# Fitting a helical minibinder to an arginine-rich surface

Arginine is an awkward residue to bind: its tip is charged and well hydrated, while its stem offers a strip of hydrocarbon. This site, on a bacterial RES domain-containing protein, crowds several arginines around a few nonpolar residues, so a binder has to reckon with both kinds of chemistry. All structures and outcomes here are computed by modelling, not measured.

Target sequence: MRLWRLTAWPSKGRAFDGLASARSPGRWNQRGRPTVYAASSVALAVLEIVVQSGSAPLLGYHAYPIDVPDGLIVRFDRTRLSPAWRSVAGRDECRVFGEAWRSEAAHSLGLMVPSAVIPEAYTAGDWCVVLDRTHGRWSEAAIGEPIALDLDQRIVALLGR

Starting design, a 63-residue minibinder: MKKLTKKEFEEINKEFLKFFQWYEKNKGKFGKKIRKILDELNEEVLELSEEVEKEYKKQLKAQ

Predicted complex (target, then binder):
Amino acid sequence: MRLWRLTAWPSKGRAFDGLASARSPGRWNQRGRPTVYAASSVALAVLEIVVQSGSAPLLGYHAYPIDVPDGLIVRFDRTRLSPAWRSVAGRDECRVFGEAWRSEAAHSLGLMVPSAVIPEAYTAGDWCVVLDRTHGRWSEAAIGEPIALDLDQRIVALLGR
Amino acid sequence: MKKLTKKEFEEINKEFLKFFQWYEKNKGKFGKKIRKILDELNEEVLELSEEVEKEYKKQLKAQ
């Protein structure tokens, strides 16, 4: 499965260490849990960052491809989510589910989750994947060379305002 | 004292990750008292990782 991670870090080691999310938790991890967030497409990854960062122009960002064996990714059962799971308050329930996943003795390297930004009904091929950076099989993920993001200048101008 | 090279900084981050991997693997093997101590240590290591990153960024800017 090919995934995409956008970051300002110019090295694979920093781009995928998961330490930023351990300090400032994402939607699916608790504090202290090194976690890597990736998306099925660069377009979804951009939207995820824009929502999280606000008007950040993404200058100096790179798109890192990462290939994770499909057998190391498990789909989250979204029917367990409350109707308000996409809200700010809904982050608490998502973090509980993420913690339950990585506390299982044989948990997968990755958890495929719906995006809070774009309803799954509109994006039949778009999803997010939460990767446990501390997983014993992390080395089976293949991180590719980064590509400068180079967004259209009209997009850069809109994000800068 | 000594400036951190890019390679040294990345190696230090790998040691932090090794600690978090050990913690995740082993935290459930202990009773509540020891588990609480390990949880506190995990938080301290996370804070130390942040301080190391701040110092490295400061060194880069001072060039």
């Amino acid at each position: 499965m090919r995934l995409w991670r956008l970051t300002a870090w110019p090295s694979k080691g920093r781009a995928f260490d998961g330490l930023a999310s351990a300090r400032s938790p994402g939607r699916w991890n608790q504090r202290g849990r090194p976690t890597v967030y990736a998306a099925s497409s660069v377009a979804l990854a951009v939207l995820e960052i824009v929502v999280q960062s606000g008007s950040a122009p993404l200058l100096g960002y790179h798109a890192y491809p990462i290939d994770v064996p499909d057998g190391l990714i498990v789909r989250f059962d979204r029917t367990r989510l409350s109707p308000a799971w996409r809200s700010v308050a809904g982050r608490d329930e998502c973090r509980v589910f993420g913690e339950a996943w990585r506390s299982e003795a044989a948990h997968s390297l990755g958890l495929m989750v719906p995006s809070a930004v774009i309803p799954e009904a509109y994006t039949a091929g778009d999803w997010c994947v939460v990767l446990d950076r501390t997983h014993g099989r992390w080395s089976e993920a293949a991180i590719g060379e980064p590509i400068a993001l180079d967004l259209d200048q009209r997009i850069v101008a809109l994000l800068g305002r | 004292m000594k400036k951190l090279t890019k390679k040294e900084f990345e190696e230090i981050n790998k040691e932090f990750l090794k600690f978090f991997q050990w913690y995740e693997k082993n935290k459930g093997k202990f009773g509540k008292k020891i588990r609480k101590i390990l949880d506190e240590l995990n938080e301290e290591v996370l804070e130390l990782s942040e301080e190391v990153e701040k110092e490295y960024k400061k060194q880069l800017k001072a060039q």

The binder's first helix runs across the target's Leu19, Pro34 and Thr134, and its second faces the target's Arg23 and Arg31. Each round makes replacements in the working design, the best so far, and is judged against it.

## Round 1: Q21E and L46I

Binder Gln21, in the first helix, rests on target Thr134, while binder Leu46, in the second, lies against the target's Ala22, Arg23 and Arg31. Predicted affinity for the double variant goes down. No reliable binding pose emerges, and the new charge cannot be separated from the new branching as a cause.

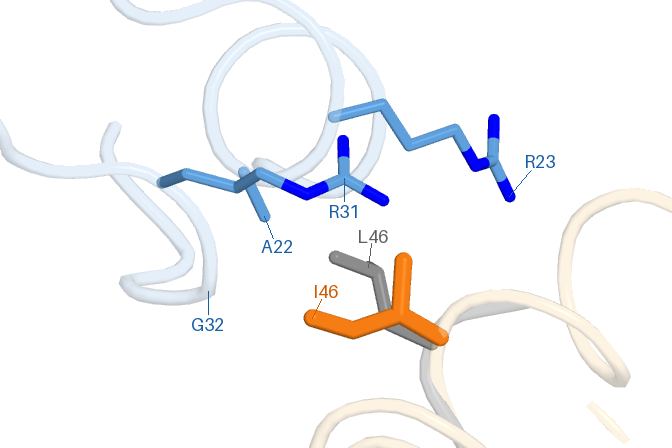
L46I, laid onto the earlier pose near target Ala22, Arg23, Arg31 and Gly32, with the old side chain gray, the new one orange and target residues blue. These views use one predicted model apiece and draw its polar contacts as dashes; some don't hold up in repeat predictions, and the text doesn't count them.

## Round 2: E43Q

Glu43, in the binder's second helix, forms a salt bridge with target Arg31. With E43Q, the binder is predicted to hold the target less firmly. Glutamine keeps the shape without the charge, but the model finds no dependable pose, so the cause remains open.

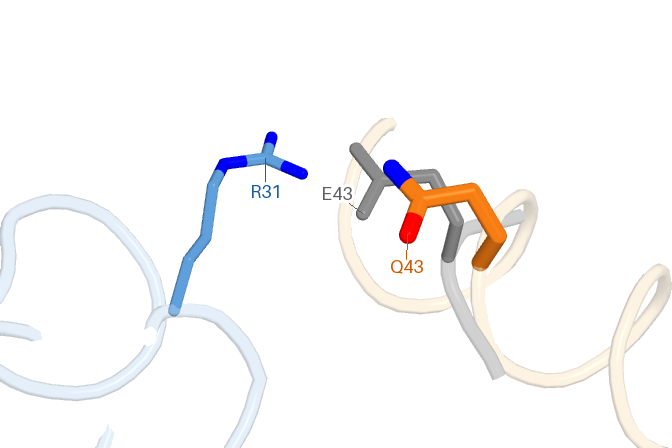
E43Q beside target Arg31.

## Round 3: K6R and F16I

Neither Lys6 nor Phe16, both in the binder's first helix, makes steady contact with the target. The variant looks like a better binder in the model, and both replacements are kept. Arg6 grazes the target's Pro10 and Ser11, and Ile16 settles against target Leu19. Elsewhere, binder Phe9, Asn13 and Leu46 reach target Trp9, Arg14 and Gly32, respectively. The new nonpolar pairing is a plausible contributor, though neither replacement is tested alone.

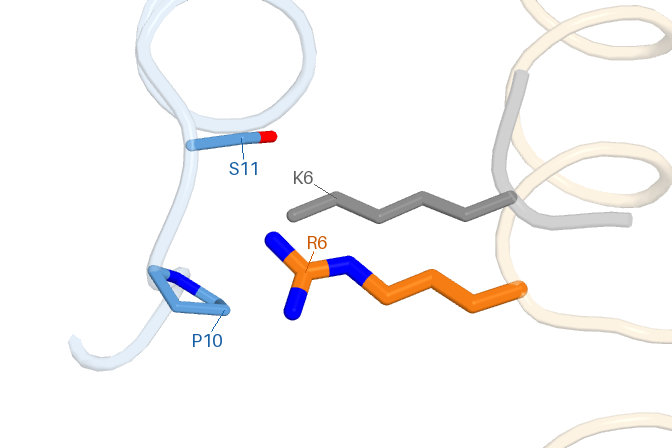
K6R beside target Pro10 and Ser11.

## Round 4: Q21I

Binder Gln21 presents a polar side chain to target Thr134. Predicted affinity for Q21I goes up, and it joins the working design. Isoleucine touches the same threonine, whose methyl group probably suits a hydrocarbon neighbour. Binder Glu50 also gains a salt bridge to target Arg31, while binder Asn13 leaves target Arg14.

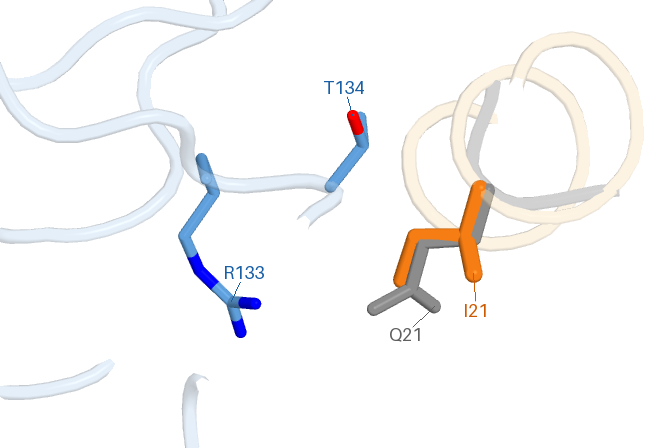
Q21I beside target Arg133 and Thr134.

## Round 5: E43Y

Binder Glu43 still pairs with target Arg31. With E43Y, the binder is expected to hold the target about as firmly, and glutamate stays. Tyrosine only brushes the arginine, so this salt bridge seems dispensable here. The contacts do not explain why glutamine fared worse in the earlier design.

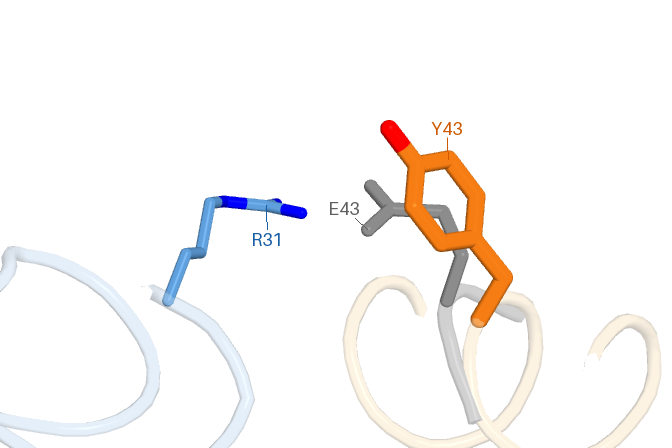
E43Y beside target Arg31.

## Round 6: F20N

Phe20, in the binder's first helix, packs against the target's Leu19 and Pro34. The F20N variant looks like a far worse binder in the model. Asparagine keeps the proline contact and hydrogen-bonds to the backbone of target Gly32, but leaves Leu19, and contacts with target Arg23, Arg31 and Thr134 thin out elsewhere. A hydrogen bond apparently cannot repay the loss of a buried ring.

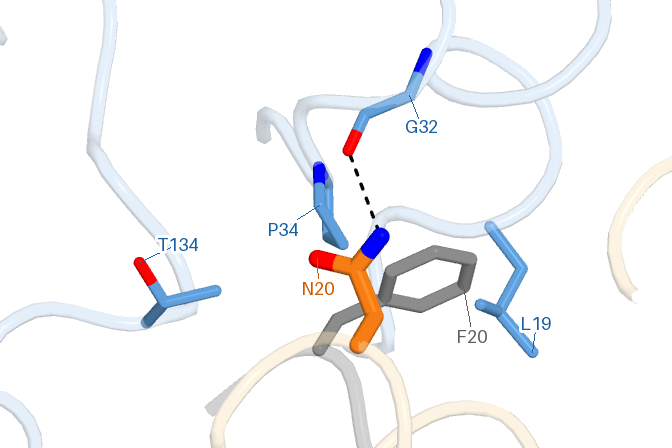
F20N among target Leu19, Gly32, Pro34 and Thr134.

## Round 7: L46E

Binder Leu46 sits among the target's Ala22, Arg23, Arg31 and Gly32. Predicted affinity for L46E falls sharply, with no trustworthy pose. Despite the nearby positive charges, this spot is probably lined by arginine stems and backbone, where a carboxylate would shed water for little return.

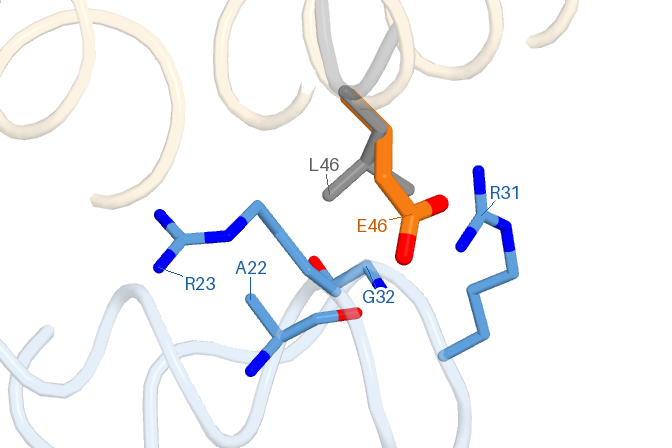
L46E, laid onto the earlier pose near target Ala22, Arg23, Arg31 and Gly32.

## Round 8: I21N

Binder Ile21 leans on target Thr134. With I21N, the modelled binder holds the target much less firmly. Asparagine still touches the threonine, but the second helix loses contacts with target Arg23 and Arg31 and picks up target Trp9. As in round 4, nonpolar character seems to matter more than contact alone.

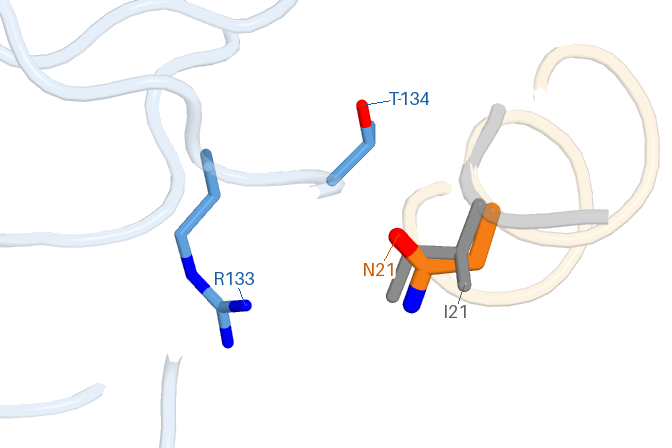
I21N beside target Arg133 and Thr134.

## Round 9: L46W and E50S

Binder Leu46 and Glu50, a helical turn apart, both touch target Arg23 and Arg31, with Glu50 forming a salt bridge to the latter. The double variant looks like a much poorer binder in the model. Trp46 keeps both arginines but loses target Ala22 and Gly32, Ser50 scarcely reaches Arg23, and binder Ser49 stops packing against it. Either added bulk or lost charge could be responsible.

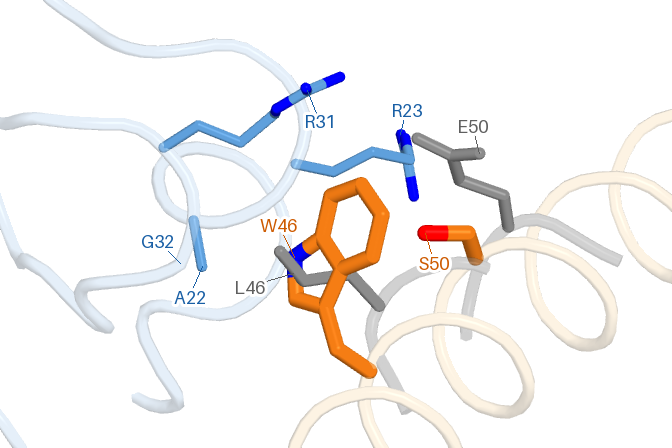
L46W and E50S near target Ala22, Arg23, Arg31 and Gly32.

## Round 10: E50S

Binder Glu50, which lies along target Arg23 and pairs with Arg31, is now replaced alone. Predicted affinity stays about the same, and the working design is unchanged. Serine gives up the salt bridge and only skims Arg23, at no evident cost. That points to tryptophan as the main problem in round 9, probably through crowding.

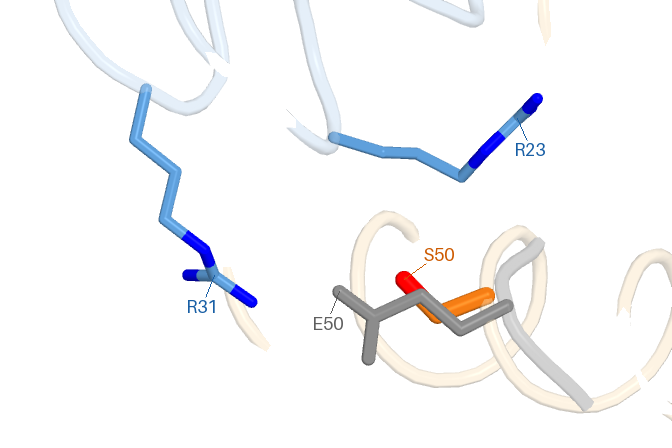
E50S beside target Arg23 and Arg31.

## Round 11: L17Y and K27Y

In the binder's first helix, Leu17 packs against the target's Asp17, Pro34 and Arg133, and Lys27 sits near the like charge of target Arg33. With both tyrosines, the binder is predicted to hold the target far less firmly. The model offers no convincing pose. Tyrosine may overfill the leucine's space, but either replacement could be at fault.

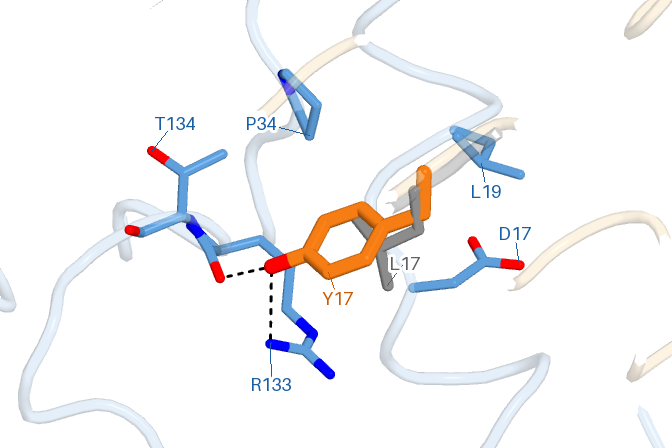
L17Y among target Asp17, Leu19, Pro34, Arg133 and Thr134.

## Round 12: I16G

Binder Ile16 rests against target Leu19. The I16G variant looks like a worse binder than the working design in the model. That contact disappears, and the second helix loses some packing against target Gly32 and Arg23. The missing hydrocarbon probably matters, though glycine may also loosen the helix.

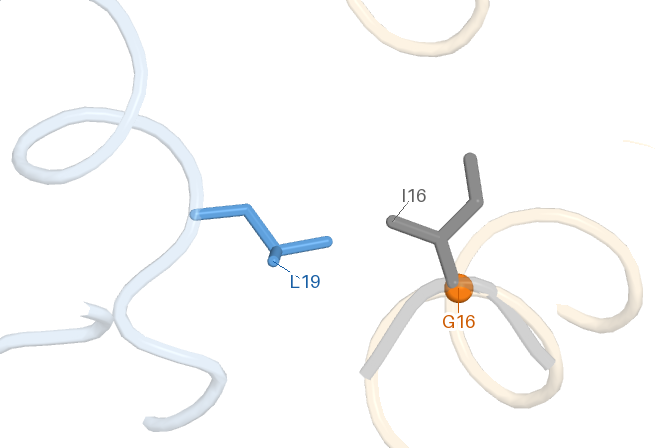
I16G beside target Leu19.

## Round 13: E53R

Glu53, in the binder's second helix, forms salt bridges with the target's Arg14 and Arg23. Predicted affinity for E53R drops steeply. The new arginine sits close to Arg23, and binder Ser49 and Glu50 lose contacts too. Attraction has most likely turned into repulsion.

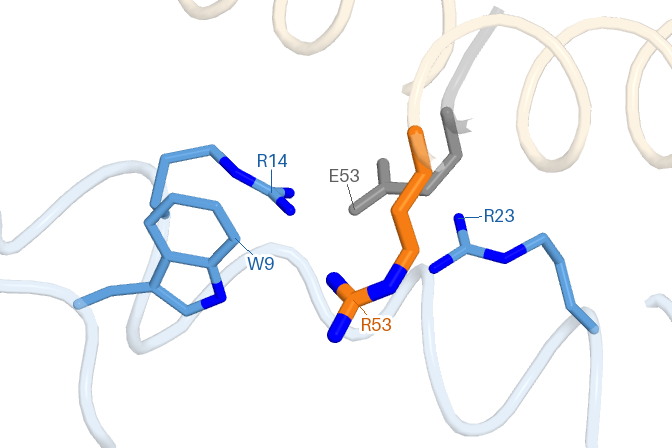
E53R near target Trp9, Arg14 and Arg23.

## Round 14: L17K and L46F

Binder Leu17 touches target Asp17, Pro34 and Arg133, while binder Leu46 nestles by target Ala22, Arg23, Arg31 and Gly32. With both replaced, the binder's predicted hold is far weaker, and no credible pose remains. Lysine brings positive charge near Arg133 and phenylalanine adds bulk, so either could be to blame.

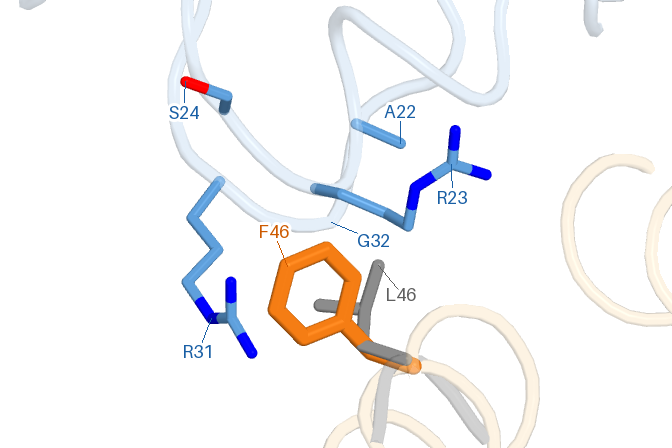
L46F, laid onto the earlier pose near target Ala22, Arg23, Ser24, Arg31 and Gly32.

## Round 15: L46V

Binder Leu46 reaches between the target's Arg23 and Arg31 to Ala22 and Gly32. The L46V variant looks like a better binder in the model and becomes the working design. Valine touches only the arginines, but its neighbours gain: binder Asn42 hydrogen-bonds to the backbone of target Gly32, binder Phe20 packs on that glycine, and binder Glu43 lies against target Arg31. A smaller nonpolar side chain may let the helices seat more closely.

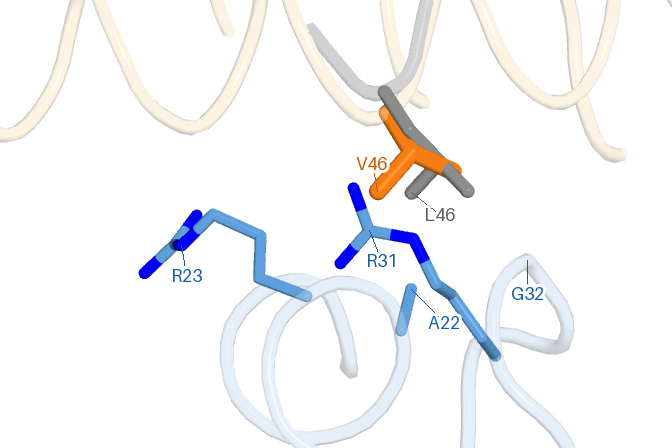
L46V among target Ala22, Arg23, Arg31 and Gly32.

## Round 16: E47D

Glu47, in the binder's second helix, makes only glancing contact with target Arg31. Predicted affinity for E47D is essentially unchanged, and it is not kept. Aspartate forms a salt bridge with Arg31, while binder Glu43 stops packing there. An arginine that already has acidic partners probably gains little from another.

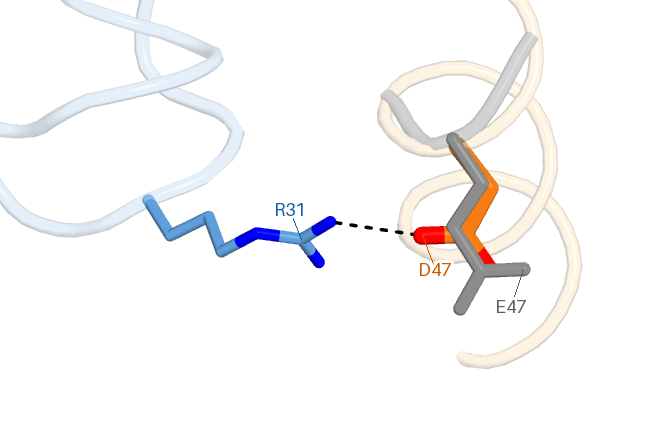
E47D beside target Arg31.

## Round 17: E53K

Binder Glu53 still bridges the target's Arg14 and Arg23. With E53K, the binder is expected to hold the target much less firmly. Lysine lies against Arg23, charge beside like charge, and binder Asn42, Glu43 and Val46 all lose contacts. As with arginine here, repulsion and the lost salt bridges are the likely cause.

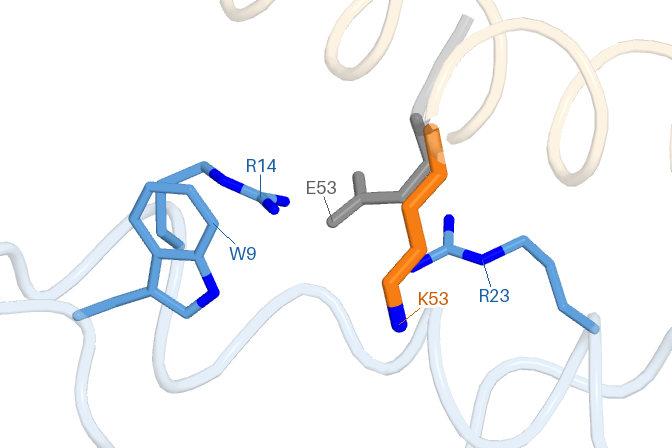
E53K near target Trp9, Arg14 and Arg23.

## What this target wants

The best design carries K6R, F16I, Q21I and L46V. It is predicted to bind far better than the start, with a confidently modelled interface.

Final design: MKKLTRKEFEEINKEILKFFIWYEKNKGKFGKKIRKILDELNEEVVELSEEVEKEYKKQLKAQ

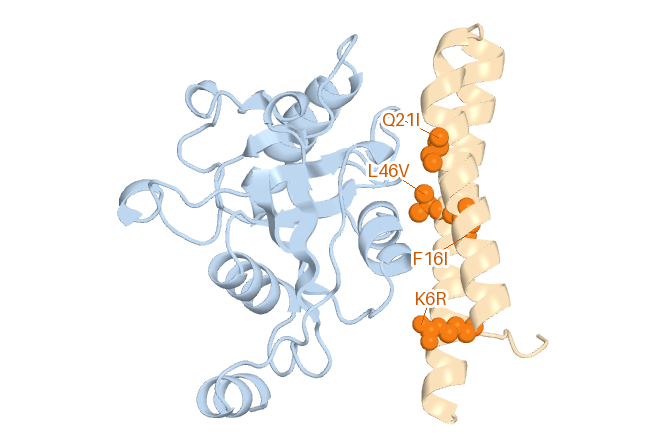
The final complex, with the target pale blue, the binder pale orange and side chains that differ from the start as orange spheres.

The predictions favor a nonpolar face on the binder's first helix: Ile16 against target Leu19, Phe20 across target Leu19 and Pro34, and Ile21 on target Thr134. Stripping these side chains or making them polar lowers predicted affinity. Binder Leu17 is prudent to keep, although it was only replaced alongside other residues.

On the second helix, the predictions favor a small nonpolar residue at position 46, between target Arg23 and Arg31, with valine the best tried. Acid is disfavored there, and probably large rings too. Position 53 wants an acid facing target Arg14 and Arg23, and positive charge there should be avoided. The binder's acids around target Arg31, at positions 43, 47 and 50, appear more negotiable, although glutamine at 43 fared worse. On this arginine-rich surface, the predictions favor well-fitted hydrocarbon and selectively placed negative charge over simply adding salt bridges.